Substitutions in a nanobody against the molybdopterin synthase catalytic subunit

The target, the molybdopterin synthase catalytic subunit from Planctomycetota: MTTSAQQNNDCFIETALHEGPVSISPLGWPADCGAECIFLGRTRLESHPKRGLLQRIIYHTYHEMAETKLNEIAIAASQKFPIRAIRIIHAHGPVPPSHASVLIQTATPHRSESFAATKFVIDTLKHAVPIWKQEIWADNSSTWVKGCIAHDLDEHGQSQDPNHDPDQHRHHTPPLDLPYNP

The starting binder, a nanobody of 124 residues: QVQLQESGGGLVQAGGSLRLSCATSTHLSDDYVVAWFRQAPGKEREFVAVLLLRIDSADYANSVKNRFTISRDNAKNTVYLQMNSLKPEDTAVYYCAAMTLEKPRFSRKSFDNWGQGTQVTVSS

Here is the predicted structure of the unmutated complex.
């Protein structure tokens, strides 16, 4: 496990790659902050028409570059927004459905800044960090997608099959239970 | 063991272009990751670009993004680095490196096959 924690322009910054699912932990709270925004990117439970249920996503990372880019994103956010504390943690290795692969926490004086800062970080992570997803299906086959957040499948053309049904990912999800229909 | 041989380096004016080639001794299976690194005099070897062969997915160091492109030609067993809009700061020995992707976390030390390097010099 590799962690980078530092003070930058009166901003606490922590960025890390974590083996397996990530979880929320408390920030050391800055006294002049009234807002915290927390984002978790979780693996959706999905069903592939030919491969069965998604069992897990394995996140492959080029570690040194991923660490550097996470830190650069945190620094850029702290320069653009009045962030007093920021934590960005991304998983490497296996993450099962419903577990989180990315955690972002921002602390700001007022709430609008924490929402904006967190969105900036999420949007930047999507395109900047060298992370590849290996989706492992029930039949033990895998499919590969580039990206650190699982919501962007068009980037790799996975829907090139004209009979592929994208609506299998968009149906109304029952609360509390698994989101897929077996 | 896979052997790697770089070529295509040389002297070029700032703003110019070069294409580096990395010939591999055998066809690389989809389990391979190929990368370019560079080392300027007195500096540590740094990452430039990476290509995951399974899906031809590339990524780049920020300093070269939008100027350099990594690609491959399977028929020729060759990986390329197209370098455009070259700057004097790009002057370095460029190395091609390869590894099999066996674990989800990898680093520069995971690359166990390296070429001997090719010099790129960008004059101002």
């Amino acid at each position: 496990m590799t962690t980078s924690a530092q003070q930058n322009n009166d901003c606490f910054i922590e960025t890390a790659l974590h083996e397996g699912p990530v979880s929320i932990s408390p920030l050391g709270w800055p006294a002049d902050c009234g807002a915290e925004c927390i984002f978790l990117g979780r693996t959706r439970l999905e069903s592939h028409p030919k491969r069965g249920l998604l069992q897990r996503i394995i996140y492959h990372t080029y570690h040194e570059m991923a660490e550097t880019k996470l830190n650069e994103i945190a620094i850029a956010a702290s320069q653009k927004f009045p962030i007093r504390a920021i934590r960005i943690i991304h998983a490497h290795g296996p993450v099962p459905p419903s577990h989180a692969s990315v955690l972002i926490q921002t602390a700001t004086p007022h709430r609008s800044e924490s929402f904006a800062a967190t969105k900036f970080v999420i949007d930047t992570l999507k395109h900047a960090v060298p992370i590849w997803k290996q989706e492992i299906w029930a039949d033990n086959s895998s499919t590969w997608v580039k990206g650190c957040i699982a919501h962007d499948l068009d980037e790799h053309g996975q829907s090139q099959d004209p009979n592929h049904d994208p609506d299998q990912h968009r149906h109304h999800t029952p609360p509390l239970d698994l989101p897929y229909n077996p | 063991q896979v052997q790697l041989q770089e070529s295509g380096g040389g002297l070029v004016q700032a703003g110019g272009s070069l294409r580096l080639s990395c010939a591999t001794s055998t066809h690389l299976s989809d389990d391979y990751v190929v990368a370019w690194f560079r080392q300027a005099p007195g500096k540590e070897r740094e990452f430039v670009a990476v290509l995951l062969l399974r899906i031809d997915s590339a990524d780049y160091a920020n300093s070269v993004k939008n100027r350099f492109t990594i690609s491959r030609d399977n028929a020729k067993n060759t990986v390329y680095l197209q370098m455009n809009s070259l700057k004097p700061e790009d002057t370095a020995v460029y190395y091609c490196a390869a590894m099999t992707l066996e674990k989800p976390r990898f680093s520069r030390k995971s690359f166990d096959n390296w070429g001997q390097g090719t010099q790129v010099t960008v004059s101002s």

The site includes the target's stretch from Ile58 to Glu72, which runs from a strand through Tyr62 into a helix, along with Pro130, Trp132 and Trp144. The binder's CDR3 loop lies along target His60 to Glu64, while CDR2 covers the two tryptophans. Numbering is sequential along each chain and follows no antibody scheme. Nothing here is measured: every structure and every effect is predicted.

Problem: Comment on whether D59N in CDR2 favours or disfavours binding.

Solution: It is predicted to favour binding. Binder Asp59 forms salt bridges with target Lys69 and Lys146. Asn59 gives these up, hydrogen-bonds to target Lys69 and the Ala150 backbone, and still rests against Met65 and Pro130. A neutral side chain may be easier to bury beside these nonpolar residues. This design becomes the current lead.

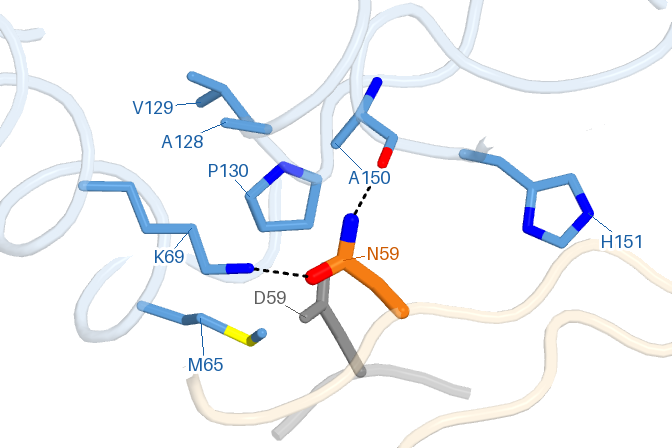
D59N near target Met65, Lys69 and Pro130, with the old side chain gray, the new one orange and target residues blue. Dashes in these pictures mark polar contacts in a single prediction; a bond that most other predictions lack is treated as absent in the text.

Problem: Is the nanobody a worse binder than the current lead after D30E+D56R+F111P?

Solution: Yes, it is predicted to bind far worse. Binder Asp30 in CDR1 and Asp56 in CDR2 have no lasting target contact, and Phe111 in CDR3 only grazes target Tyr62. The new design cannot be placed reliably on the target. Proline might distort CDR3, but no single substitution can be blamed.

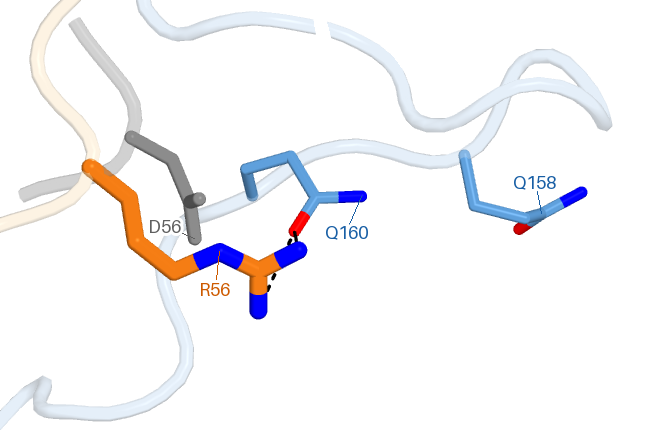
D56R with target Gln158 and Gln160.

Problem: Does F106N in CDR3 strengthen binding?

Solution: No, predicted binding gets far weaker. Binder Phe106 sets its ring against target Thr61, Tyr62 and Trp132, while its backbone pairs with those of Thr61 and His63. With asparagine, no dependable binding arrangement emerges. A small polar amide probably cannot fill this aromatic niche.

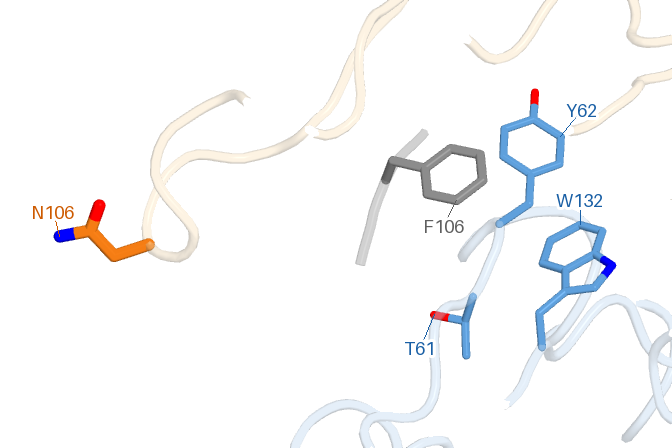
F106N laid onto the earlier design's pose, with target Thr61, Tyr62 and Trp132.

Problem: Which direction does affinity move with S107R in CDR3?

Solution: Predicted affinity stays about where it is. Binder Ser107 only brushes target Tyr62 and Glu64, whereas Arg107 lies against His63 and Glu64 and hydrogen-bonds to His63. Binder Arg105 loses its own bond to that histidine, so gain and loss may cancel. The current lead is unchanged.

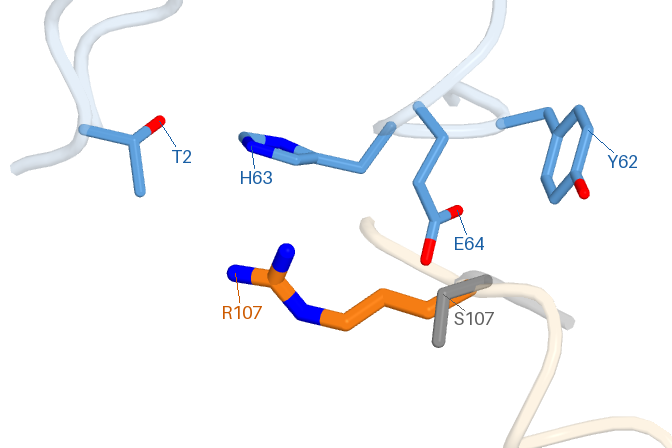
S107R with target Tyr62, His63 and Glu64.

Problem: Does F106Y do anything to binding at all?

Solution: Yes, it greatly weakens predicted binding. Binder Tyr106 keeps the contacts of phenylalanine and also reaches target His60. Other contacts shift, and binder Asn59 loses its bond to target Lys69. The contacts hardly explain so large a drop, though the added hydroxyl may be costly to fit into a snug, nonpolar space.

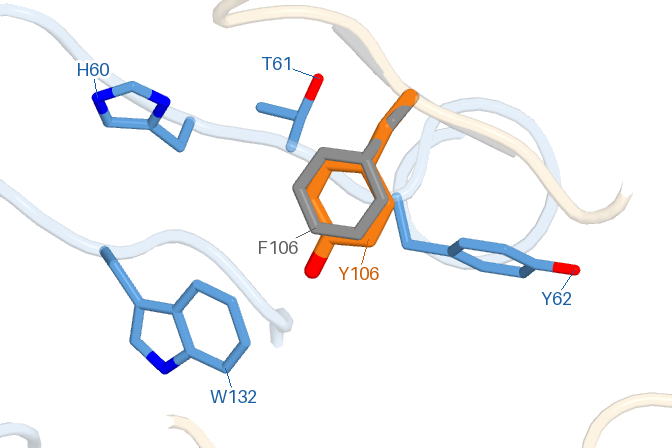
F106Y with target His60, Thr61, Tyr62 and Trp132.

Problem: Comment on whether R108H in CDR3 favours or disfavours binding.

Solution: It favours binding in the prediction. Binder Arg108 offers only a hydrogen bond from its backbone to target Glu64. His108 retains this, hydrogen-bonds to target Tyr62 and nestles against both residues. Binder Val50 and Phe111 also settle against that tyrosine, suggesting that a shorter polar side chain fits here more closely. This design becomes the current lead.

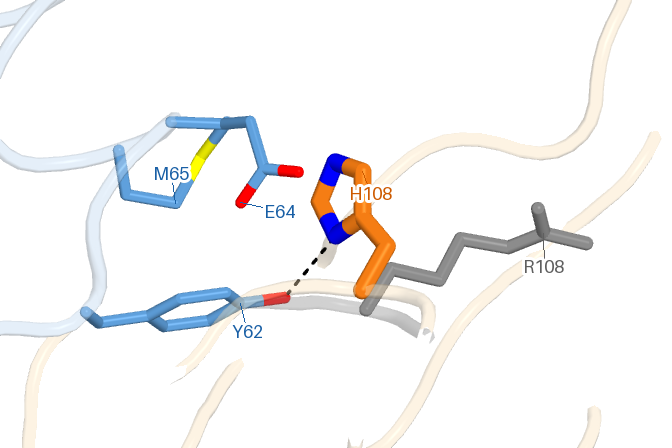
R108H with target Tyr62, Glu64 and Met65.

Problem: Is the nanobody a worse binder than the current lead after F106R?

Solution: Yes, it is expected to bind far worse. The ring that meets target Thr61, Tyr62 and Trp132 is gone, and the design finds no trustworthy position on the target. Taken with asparagine and tyrosine, arginine suggests that this niche requires both the shape and the nonpolar character of phenylalanine.

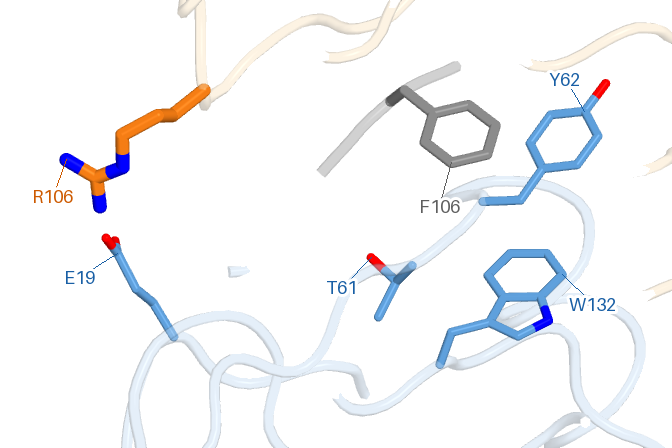
F106R laid onto the earlier design's pose, with target Thr61, Tyr62 and Trp132.

Problem: Does I55Q in CDR2 strengthen binding?

Solution: No, computed binding gets much weaker. Binder Ile55 leans on target Trp144 and Lys146. Gln55 keeps the tryptophan contact and hydrogen-bonds to the target's Val145 backbone, but leaves Lys146. The new bond apparently does not repay the loss of a branched hydrophobic side chain.

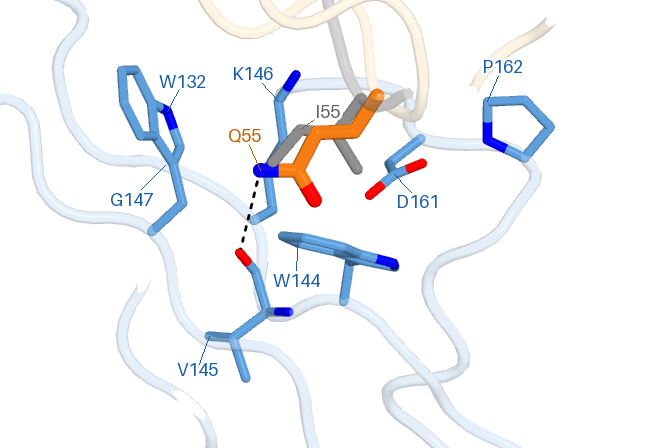
I55Q with target Trp144, Val145 and Lys146.

Problem: Which direction does affinity move with H108L?

Solution: Downward, by prediction. Binder Leu108 keeps only the backbone bond to target Glu64. The histidine's packing and its hydrogen bond to target Tyr62 disappear, as does the contact of binder Val50 with that ring. This position seems to benefit from a polar partner for the tyrosine.

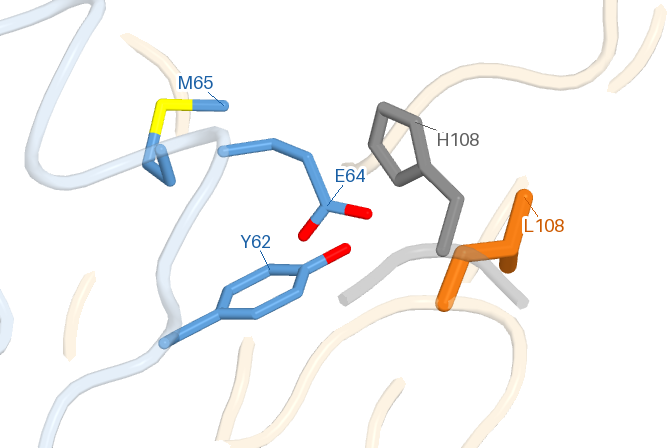
H108L with target Tyr62, Glu64 and Met65.

Problem: Does P104I in CDR3 do anything to binding at all?

Solution: Yes, it sharply weakens modelled binding. Binder Pro104 sits against target Ile58, His60 and Gly93, with a backbone bond to Thr61. Isoleucine keeps all but the Gly93 contact, and binder Leu101 slips off target Trp144. Proline's rigid ring may hold the loop in a shape that matches the target strand.

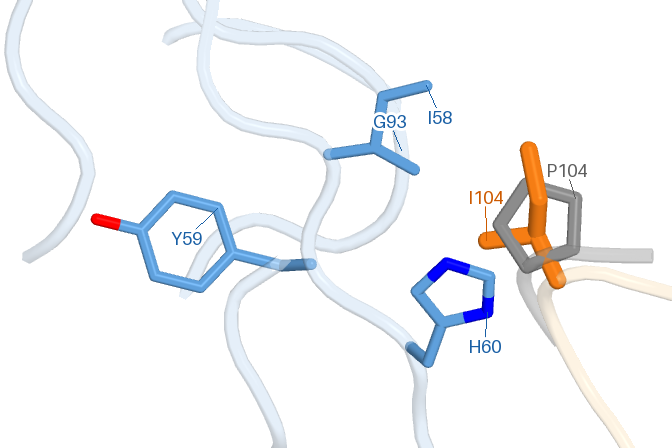
P104I with target Ile58, His60 and Gly93.

Problem: Comment on whether S57N+S107R+H108T favours or disfavours binding.

Solution: The combination is predicted to favour binding. In CDR2, binder Asn57 touches and hydrogen-bonds to target Trp132, as serine does. Binder Arg107 lies along target His63 and Glu64, while Thr108 packs less than histidine but preserves the bonds to target Tyr62 and Glu64. Nearby, binder Phe37 takes over from Phe47 on target Tyr62, and Phe47 meets target Thr68. S107R alone is about neutral in an earlier design, and the gain cannot be assigned to any one substitution. All three enter the current lead.

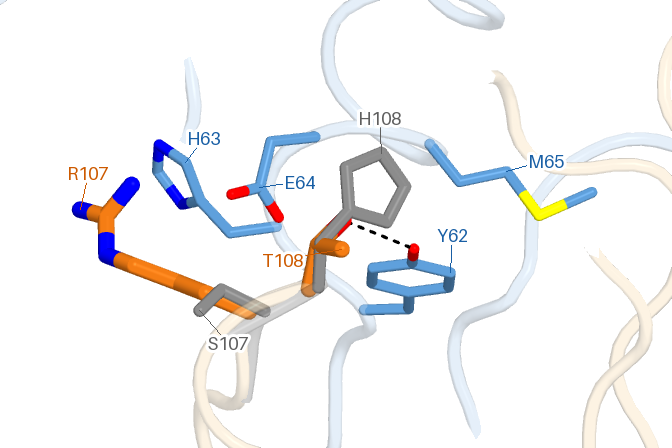
H108T+S107R with target Tyr62, His63 and Glu64.

Problem: Is the nanobody a worse binder than the current lead after I55L+L101A+F111W?

Solution: Yes, its predicted binding is far worse. Binder Leu55 stays on target Trp144 and trades Lys146 for Trp132 and Val145. In CDR3, Ala101 loses the leucine's hold on target His60 and Trp144, and Trp111 only skims target Tyr62, where phenylalanine sits closely. Lost hydrophobic contact is a plausible cause, but the three effects cannot be separated.

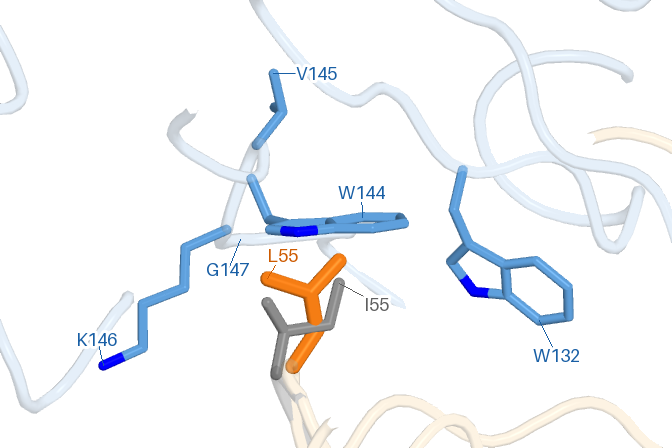
I55L with target Trp132, Trp144, Val145 and Lys146.

Problem: Does L52S in CDR2 strengthen binding?

Solution: No, binding is expected to get weaker. Binder Leu52 spans target Trp132 and Trp144, whereas serine reaches only Trp132. The small polar side chain probably leaves the two rings poorly covered.

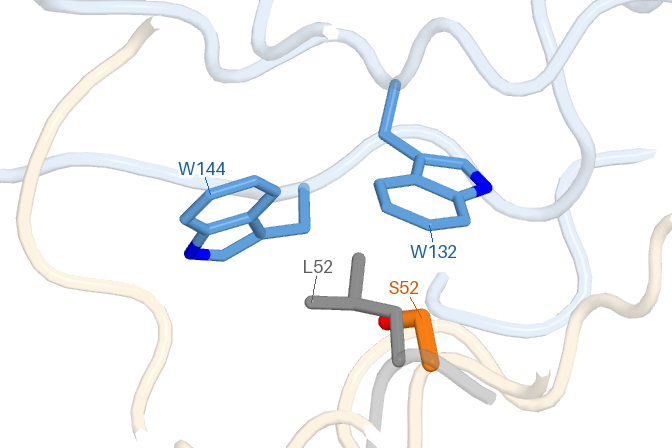
L52S with target Trp132 and Trp144.

Problem: Which direction does affinity move with I55R?

Solution: Computed affinity moves downward. Like isoleucine, binder Arg55 contacts target Trp144 and Lys146, and it adds hydrogen bonds to both and a salt bridge to Asp161. Elsewhere, binder Phe37 and Val50 leave target Tyr62 as binder Phe47 returns to it. As with glutamine, added polar bonds seem a poor exchange for the fit of isoleucine.

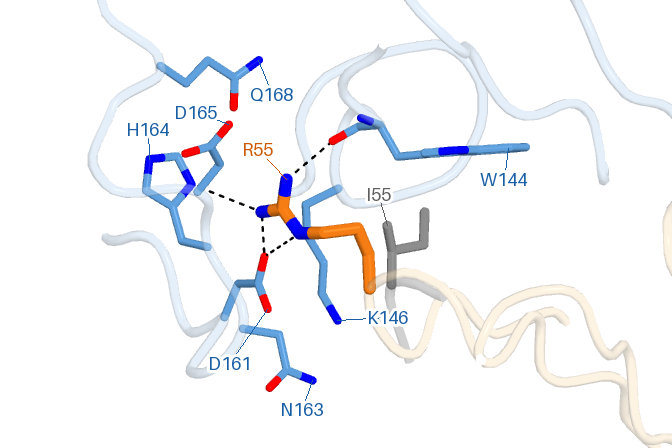
I55R with target Trp144, Lys146 and Asp161.

Problem: Does N59V do anything to binding at all?

Solution: Not really, it is predicted to be about neutral. In the current lead, binder Asn59 touches target Met65 and Pro130 and hydrogen-bonds to the backbones of Ala128 and Val129. Valine simply rests on target Val129 and Pro130. This fits the idea that being uncharged matters more here than any particular bond. The current lead keeps asparagine.

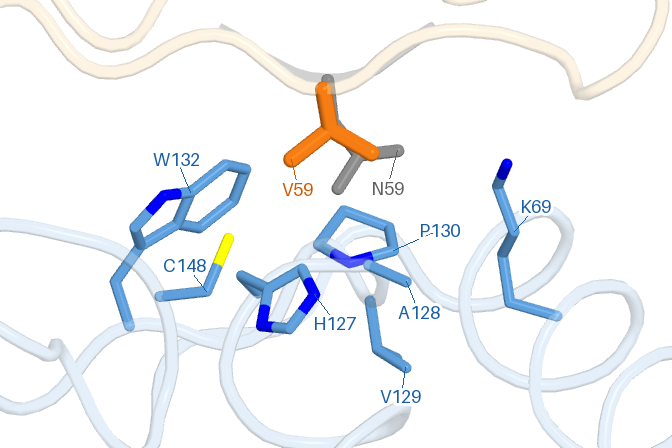
N59V with target Ala128, Val129 and Pro130.

The best design overall carries S57N+D59N+S107R+R108T relative to the start. It is predicted to bind far better than the starting binder, and its interface is modelled with confidence.

Its sequence: QVQLQESGGGLVQAGGSLRLSCATSTHLSDDYVVAWFRQAPGKEREFVAVLLLRIDNANYANSVKNRFTISRDNAKNTVYLQMNSLKPEDTAVYYCAAMTLEKPRFRTKSFDNWGQGTQVTVSS

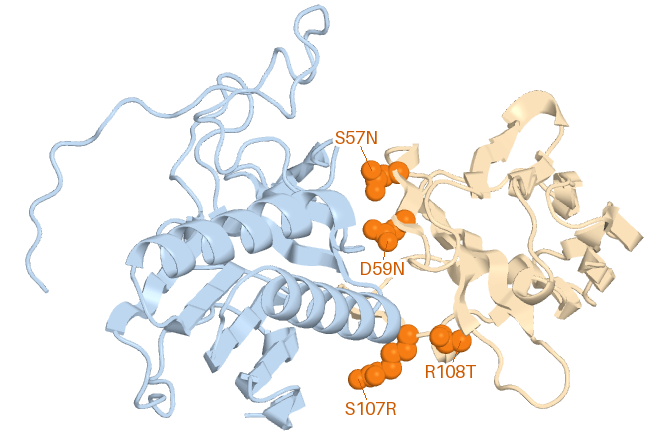
The whole final complex, with the target pale blue, the binder pale orange and side chains that differ from the start as orange spheres.

The predictions favour a binder whose CDR3 backbone pairs with target Thr61 and His63, with proline at binder position 104 and phenylalanine at 106, the latter against target Tyr62 and Trp132. They favour hydrophobic cover for target Trp132 and Trp144 from binder Leu52 and Ile55, and possibly Leu101. Binder position 59 does best uncharged, and 108 with a compact polar side chain that hydrogen-bonds to target Tyr62. Binder Asn57 and Arg107 are favoured only as part of a combination with Thr108. The changes to avoid are polar or charged replacements at binder positions 52, 55 and 106, even a single added hydroxyl at 106, along with isoleucine at 104 and leucine at 108.